# Reading a nanobody interface, change by change

Our target is a Pseudomonadota protein with a PIN domain, annotated as a likely nucleic acid binder.

Target sequence: MANKTGIDTNVLVRYLTQDDDVQAKIASNFLENLTLENQGFINNVVIVELIWVLSRHYQKPREYIAMILDEILCMPIFTFENKILLTEVLHIYKNSHADFSDILIRKINELNGCQQTVTFDKRAYKQAGMMALTSDFK

Starting nanobody: QVQLVEYGGGSVQAGGYLRLSCVASGSLFSLRTVGWYRQAPGKERELVASINFFGTTNYADSVKGRFTISRDNAKNTVYLQMNSLKPEDTAVYYCAAKGLFKKDYDYWGQGTQVTVSS

Here is the predicted structure of the unmutated complex.
């Protein structure tokens, strides 16, 4: 039976950036010693936060972020809340201009029986399949 | 599979410069950490410089300030700019790569000779 350790965003960031010698070494040792029997668990909040950090703080381009997510999702040492959902969201992200979090919000809401997701955000209703919330909404 | 080929080796006088290139074939090279190793006759192979997929670099003390590693992911190429070359830099230089979350370098080039004359 496999054991799981939850992974916080900063562990991934320290590993990816290597910008703190002490913490990067600790993160590298931890992540590089994960196994099928001792897996890392990465929840949806961590995925979204990681993308935000890479995009906004480190200004990585969209394609680069998608490649990192592909690699993380394919690693057998990691488990997720819903890998199939994240894979689908990543596919949409690669083939659109929508923000990853907007796509994920919409897809989670659909899985929970919502017919639509409303928003004020123009990119979200133009790109991510959400619906514009206006004074006419019923 | 990733295949690595080194270019740019040769002979140069002490104080000179060379630029090595490591050209990769294969997918996802941009996600790999790339290292330059060197091996002089009768000595063990040593890491000279590395650059991870994020662009973070590390250097051996013996080359700090003289060598610069960089990468161009669009061209699947990693460079080693070697300035202020010394005879003790004479070695075969190898390019190596390892995957994200892996401990060991598992892809290696065939090497290119660098010779620095006094």
């Amino acid at each position: 039976m496999a054991n799981k350790t939850g992974i916080d965003t900063n562990v991934l960031v320290r590993y990816l950036t290597q910008d703190d010698d002490v913490q990067a070494k600790i993160a590298s040792n931890f992540l590089e010693n994960l196994t099928l029997e001792n897996q890392g668990f990465i929840n949806n909040v961590v995925i979204v936060e990681l993308i935000w950090v890479l995009s906004r703080h480190y200004q990585k381009p969209r394609e680069y972020i998608a490649m990192i997510l592909d690699e993380i999702l394919c690693m057998p040492i990691f488990t997720f809340e819903n890998k199939i959902l994240l894979t689908e969201v990543l596919h949409i992200y690669k083939n659109s201009h929508a923000d990853f979090s907007d796509i994920l919000i919409r897809k989670i809401n659909e899985l929970n029986g919502c017919q639509q997701t409303v928003t004020f955000d123009k990119r979200a209703y133009k790109q991510a399949g959400m619906m514009a919330l206006t004074s006419d909404f019923k | 599979q990733v295949q690595l080929v080194e270019y740019g080796g040769g002979s140069v006088q002490a104080g000179g410069y060379l630029r090595l290139s490591c050209v990769a074939s294969g997918s996802l090279f941009s996600l790999r950490t790339v290292g330059w190793y060197r091996q002089a006759p009768g000595k063990e192979r040593e890491l000279v410089a590395s650059i991870n997929f994020f662009g973070t670099t590390n250097y051996a003390d013996s080359v700090k300030g003289r060598f610069t590693i960089s990468r161009d992911n669009a061209k699947n190429t990693v460079y080693l700019q070697m300035n202020s070359l010394k005879p003790e830099d004479t070695a075969v230089y190898y390019c190596a790569a390892k995957g994200l979350f892996k401990k060991d370098y598992d892809y290696w080039g065939q090497g290119t000779q660098v010779t620095v004359s006094s």

Residues are numbered sequentially along each chain, without an antibody numbering scheme. Every structure and outcome here is computed rather than measured, so any could be mistaken.

The binder engages through all three CDR loops. In CDR1, L31 rests on target M67. In CDR2, N52 and T56 hydrogen-bond to the backbone of target L16 and T17, while F53 and F54 lie against target L16 and its neighbors. In CDR3, L100 meets target E71, K103 hydrogen-bonds to target N33, and F101 sits among target Y15, L31, I72, M75 and F78.

Each design is compared with the reference, the best so far, which is initially this starting nanobody.

## 1. F53A/F101L

What is F53A/F101L likely to do to binding?

Result: Likely diminish it greatly.

No reliable binding pose emerges. In the reference, F53 covers target L16, Y64 and I68, and F101 occupies a hydrophobic pocket. Both replacements offer less nonpolar surface, but we cannot apportion the blame.

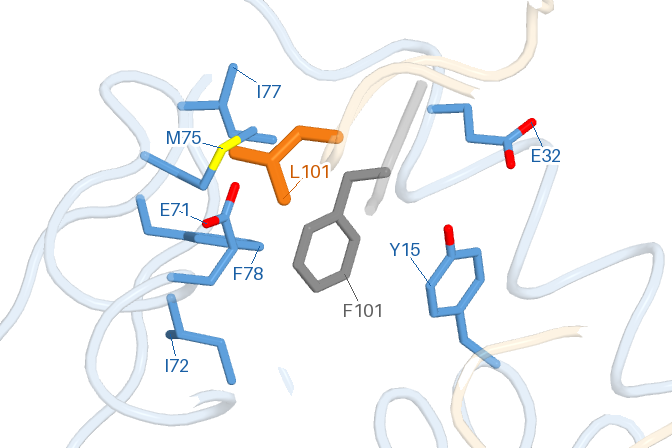
F101L laid onto the reference pose near target Y15, I72, M75 and F78, with the old side chain gray, the new one orange and target residues blue. Here and below, any dashes link polar atoms that lie close in one sampled model; only those that persist from model to model count as bonds in the text.

## 2. F53M/F101Y

Which direction does predicted binding move with F53M/F101Y?

Result: Steeply downward.

Again the model cannot place the binder with confidence. Methionine trades the ring at 53 for a flexible chain, while tyrosine brings a hydroxyl to the greasy surroundings of 101. Either could be costly.

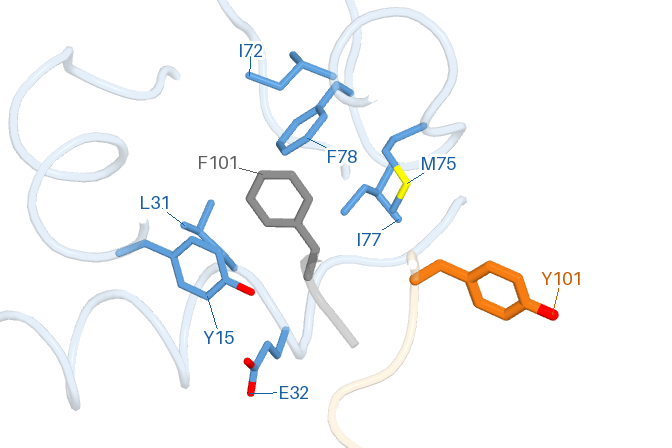
F101Y overlaid on the reference pose, beside target Y15, L31, I72 and F78.

## 3. N52W/T56L

Does the N52W/T56L variant gain or lose predicted affinity?

Result: It loses a great deal.

N52 and T56 are small polar residues that hydrogen-bond to the target backbone at L16 and T17. Bulkier, greasier replacements plausibly disrupt that fit, though there is no dependable pose to inspect.

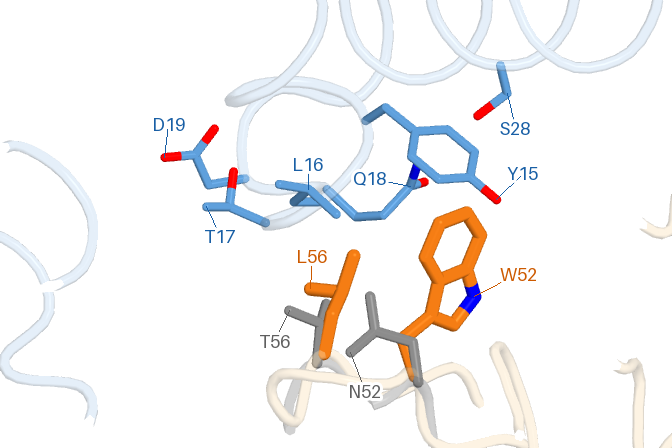
N52W/T56L placed on the reference pose, along target Y15 through D19.

## 4. S27N/N52H

What should we expect S27N/N52H to do to binding?

Result: Likely enhance it.

Where N52 bonds to the backbone of target L16, H52 bonds to that of Y15 and lays its ring against L16 and Q18. Binder F53 meanwhile leaves target Y64 and I68. Position 27 makes no lasting contact either way, so histidine, combining a polar group with a flat face, is the likelier contributor. Both changes enter the reference.

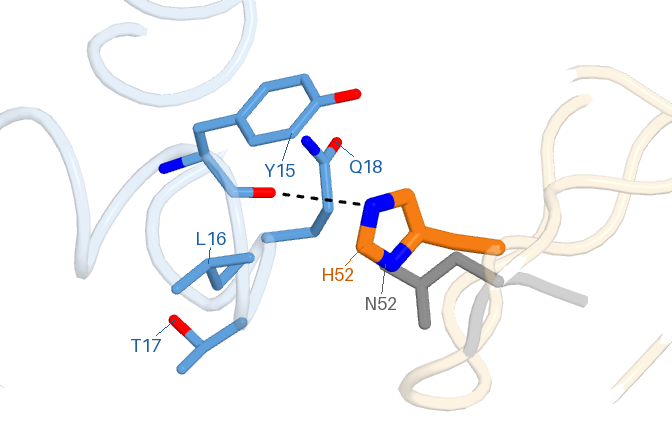
N52H beside target Y15, L16, T17 and Q18.

## 5. F53K/F54V

Which way does modelled binding move with F53K/F54V?

Result: Far downward.

F53 gives up target L16, and its lysine replacement only grazes Y15 and Q18. F54 spans target L16, T17, L54, K60 and Y64, whereas valine reaches just Q18. The binder shifts and H52 loses its backbone bond. Removing both rings, with a charge added, may unseat CDR2.

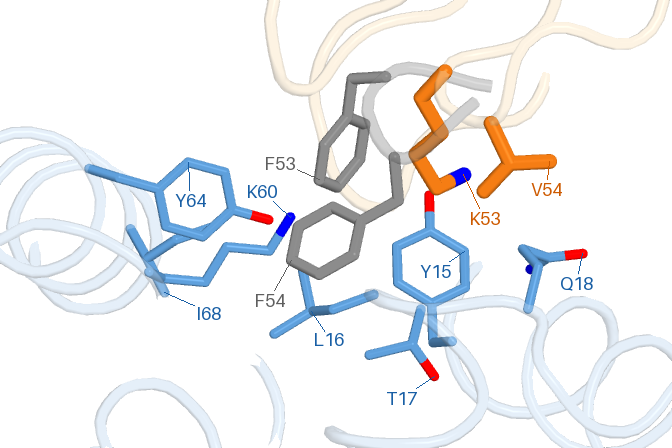
F53K/F54V with target L16, Q18, K60 and Y64.

## 6. F53Y/F54W

Is F53Y/F54W predicted to gain or lose affinity?

Result: It loses affinity.

Y53 contacts target Y64 instead of L16. W54 keeps target L16, T17, L54 and K60 but exchanges Y64 for Y58. These similar contacts do not clearly explain the loss, and larger rings bring no predicted benefit here.

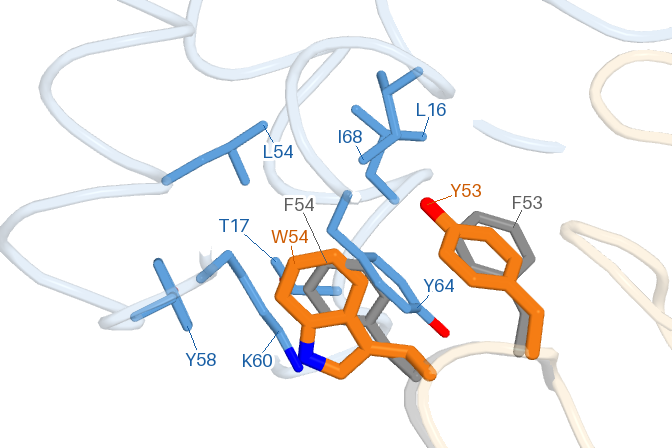
F53Y/F54W among target L16, L54, Y58, K60 and Y64.

## 7. H52L/K103R

What is the likely effect of H52L/K103R on binding?

Result: Likely a severe weakening.

Leucine retains target Q18 but loses L16, and its side chain cannot hydrogen-bond to the Y15 backbone. R103 preserves the bond to target N33 and adds contact with E32. Suspicion therefore falls on losing histidine, although the changes are not separated.

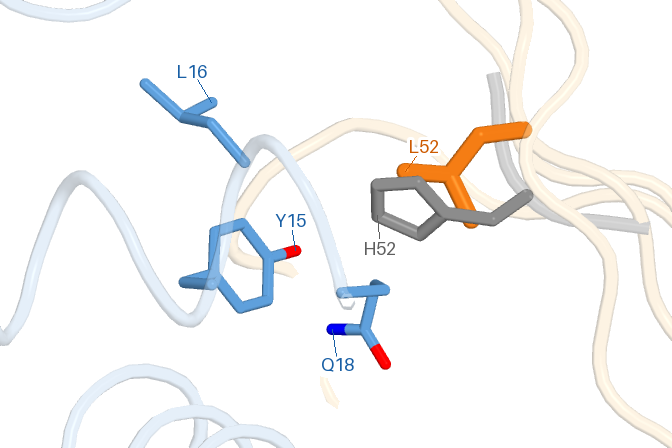
H52L next to target Y15, L16 and Q18.

## 8. F54L/L100M

In which direction does F54L/L100M send predicted binding?

Result: Neither; it stays about level.

L54 holds target L16, K60 and Y64 but releases T17 and the target's own L54. M100 keeps target L16 and E71, swapping Y15 for I68, while binder F53 picks up Y15. Hydrophobic contact seems merely redistributed, and the reference stands.

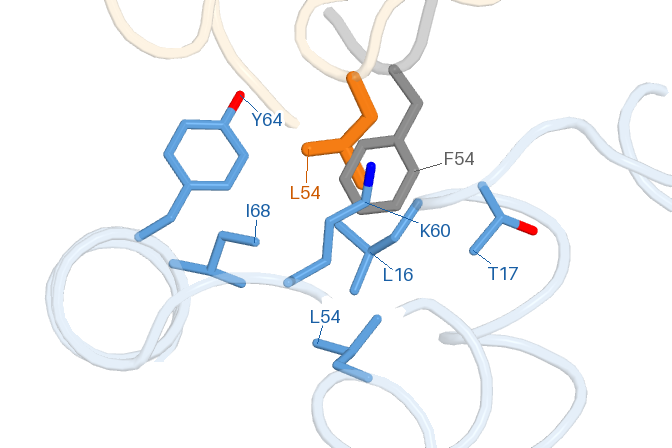
F54L near target L16, T17, L54, K60 and Y64.

## 9. S30I/T56R

Does S30I/T56R gain or lose affinity in the model?

Result: Neither; affinity is essentially unchanged.

I30 rests against target M67, which serine only brushes. R56 keeps target Q18, adds a hydrogen bond to its backbone and forms a salt bridge with D21. Why no gain? Perhaps shedding water and immobilizing a long side chain offset the new bonds. Neither change is kept.

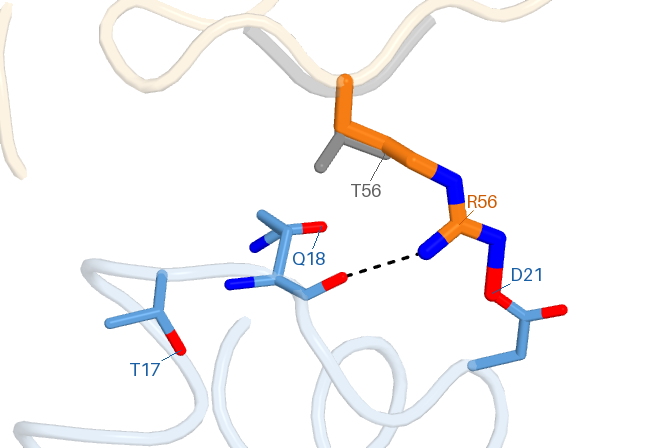
T56R with target T17, Q18 and D21.

## 10. T56E/K98V

What is T56E/K98V expected to do to binding?

Result: Likely reduce it sharply.

No trustworthy pose is found. In the reference, K98 forms a salt bridge with target E32, which valine cannot make. Glutamate replaces the threonine beside target Q18, near the acidic run D19 to D21. Both changes make the binder more negative, which may suit this surface poorly.

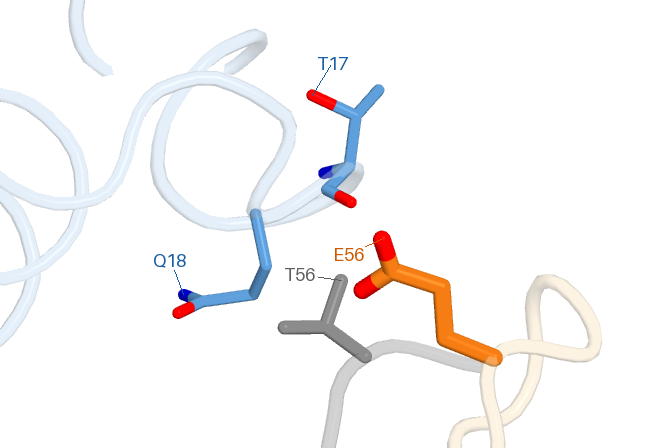
T56E beside target T17 and Q18.

## 11. L31H/F54S

Where does predicted binding go with L31H/F54S?

Result: Nowhere much; it stays flat.

H31 retains target M67 and E71 but loses Y64 and I68. S54 keeps only T17 from phenylalanine's broad patch, and binder K103 gains target E32. The contacts do not explain this tolerance, but the ring at 54 is apparently dispensable in this combination. The reference stays.

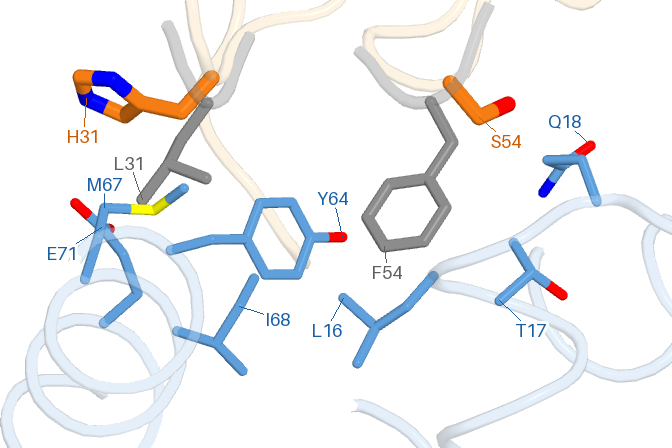
L31H/F54S with target T17, Y64, M67, I68 and E71.

## 12. L31R/F54L

Should we expect L31R/F54L to gain or lose affinity?

Result: It is predicted to lose affinity.

R31 forms salt bridges with target D70 and E71 and keeps M67, but abandons Y64 and I68. L54 contacts target L16, Y64 and I68 and bonds to the K60 backbone; binder F53 gains M67 and I68.

Since design 8 tolerates F54L, arginine is the stronger suspect. H31 loses the same contacts without an overall penalty, so arginine's charge or length may be the trouble.

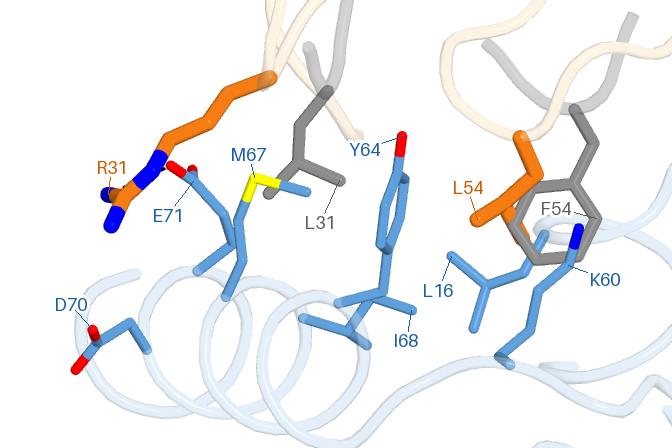
L31R/F54L near target K60, Y64, M67, D70 and E71.

## 13. L31S/F101L

How is L31S/F101L likely to affect binding?

Result: Likely diminish it drastically.

The model settles on no convincing pose. Serine removes the hydrophobic side chain lying against target Y64, M67, I68 and E71, while leucine removes the ring from the F101 pocket. Weakening two loops together may be too much.

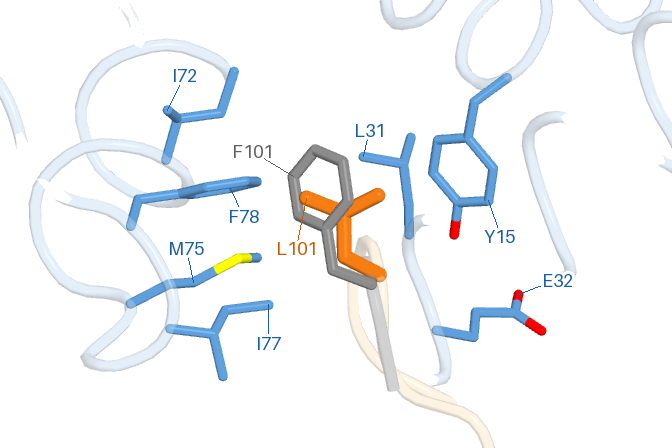
F101L among target Y15, L31, I72, M75 and F78.

## 14. T56S/F101Y

Which direction does computed binding take with T56S/F101Y?

Result: Strongly downward.

Y101 keeps the backbone bond to target Y15 and contact with M75, and reaches I77, but no longer nestles against Y15, L31, I72 or F78. The pocket may reject the hydroxyl. S56 also loosens its hold on target Q18, and binder K98 loses its salt bridge, so tyrosine may not act alone.

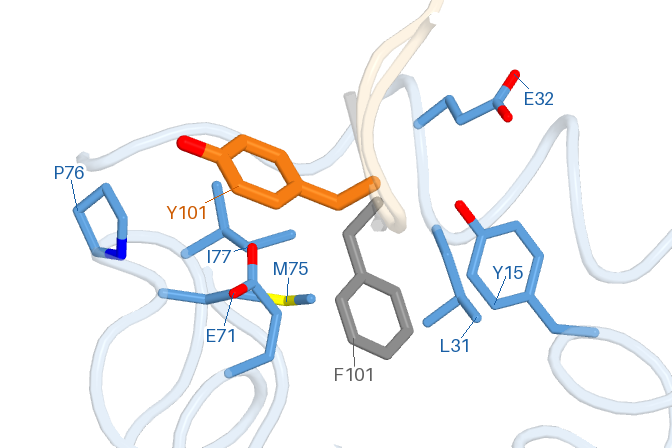
F101Y near target Y15, M75, P76 and I77.

## 15. T56L/F101R

Does predicted affinity rise or fall with T56L/F101R?

Result: It falls a long way.

There is no credible pose to examine. Arginine would put a charge in the nonpolar F101 pocket, which is usually expensive. T56L removes a hydroxyl beside target Q18 and also appears in design 3, so it may contribute.

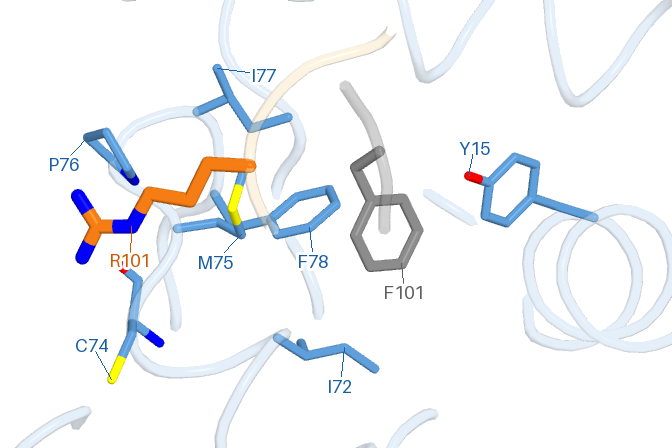
F101R superimposed on the reference pose, near target Y15, I72, M75 and F78.

## 16. F101L/K102N

What will F101L/K102N probably do to binding?

Result: Likely diminish it.

L101 keeps the backbone bond and most of the pocket but misses target I72. Position 102 is peripheral before and after, skimming target E32. Elsewhere, H52 loses its backbone bond and K98 its salt bridge. Leucine appears to fit this pocket less fully than phenylalanine, though the lost charge at 102 could also matter.

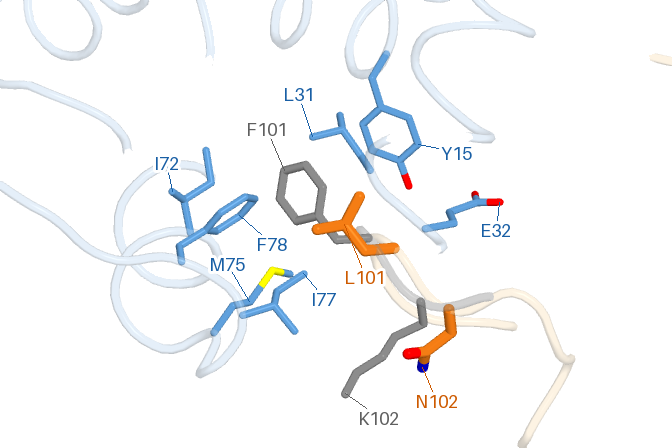
F101L/K102N with target Y15, L31, E32, I72 and F78.

## 17. L31Y/F101V

Which way is binding predicted to move with L31Y/F101V?

Result: Steeply downward.

The binder's placement becomes uncertain. Valine is probably too short to span the pocket from target Y15 to I72, and tyrosine may crowd the helix around target M67 and I68. Their effects cannot be disentangled.

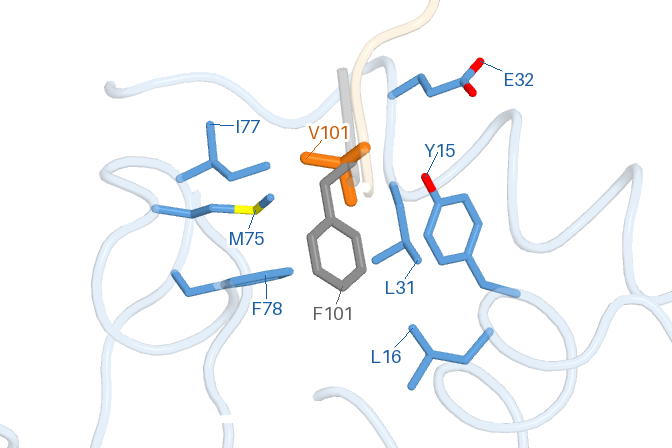
F101V near target Y15, L31, M75 and F78.

## 18. S30R/F53L

Does the S30R/F53L variant gain or lose modelled affinity?

Result: It gains affinity.

Where serine hardly reaches target M67, R30 lies against it and makes a backbone-mediated hydrogen bond with Y64. L53 only grazes target L16 and Y64, giving up the firmer L16 contact of F53, while H52 gains contact with Y15. Arginine may secure CDR1 as the smaller leucine lets CDR2 settle, but neither is tested alone. This becomes the reference.

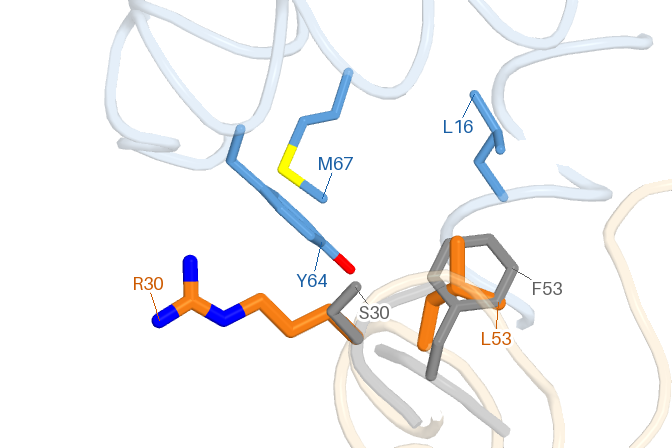
S30R/F53L with target L16, Y64 and M67.

## What this target asks of a binder

Design 18 is the best overall, carrying S27N/S30R/N52H/F53L. Its interface is modelled with confidence, and its predicted binding is far better than the start's.

Final sequence: QVQLVEYGGGSVQAGGYLRLSCVASGNLFRLRTVGWYRQAPGKERELVASIHLFGTTNYADSVKGRFTISRDNAKNTVYLQMNSLKPEDTAVYYCAAKGLFKKDYDYWGQGTQVTVSS

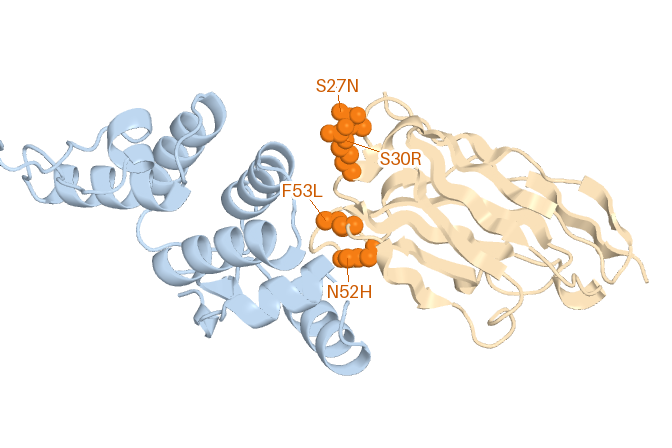
The final complex, with the target pale blue, the binder pale orange and side chains differing from the start as orange spheres.

The predictions favor phenylalanine at binder 101, filling the pocket of target L12, Y15, L31, I72, M75 and F78. Every design replacing it fares worse, though always alongside another change. At 52 they favor histidine, which bonds to the Y15 backbone while covering Y15, L16 and Q18.

Around this core, the favored binder has R30 and L31 against the helix bearing target Y64 and M67, a small polar T56 beside T17 and Q18, and hydrophobic L100 against Y15, L16 and E71. K98 pairs with target E32, and K103 with N33. F54 covers a broad patch but tolerates leucine or serine in some combinations, and 53 needs no ring.

The predictions discourage smaller, more polar or charged side chains at 101, tryptophan or leucine at 52, enlarging both rings at 53 and 54, and adding negative charge near the target's acidic residues. Extra salt bridges, as from arginine at 31 or 56, are not in themselves a reason to expect tighter binding.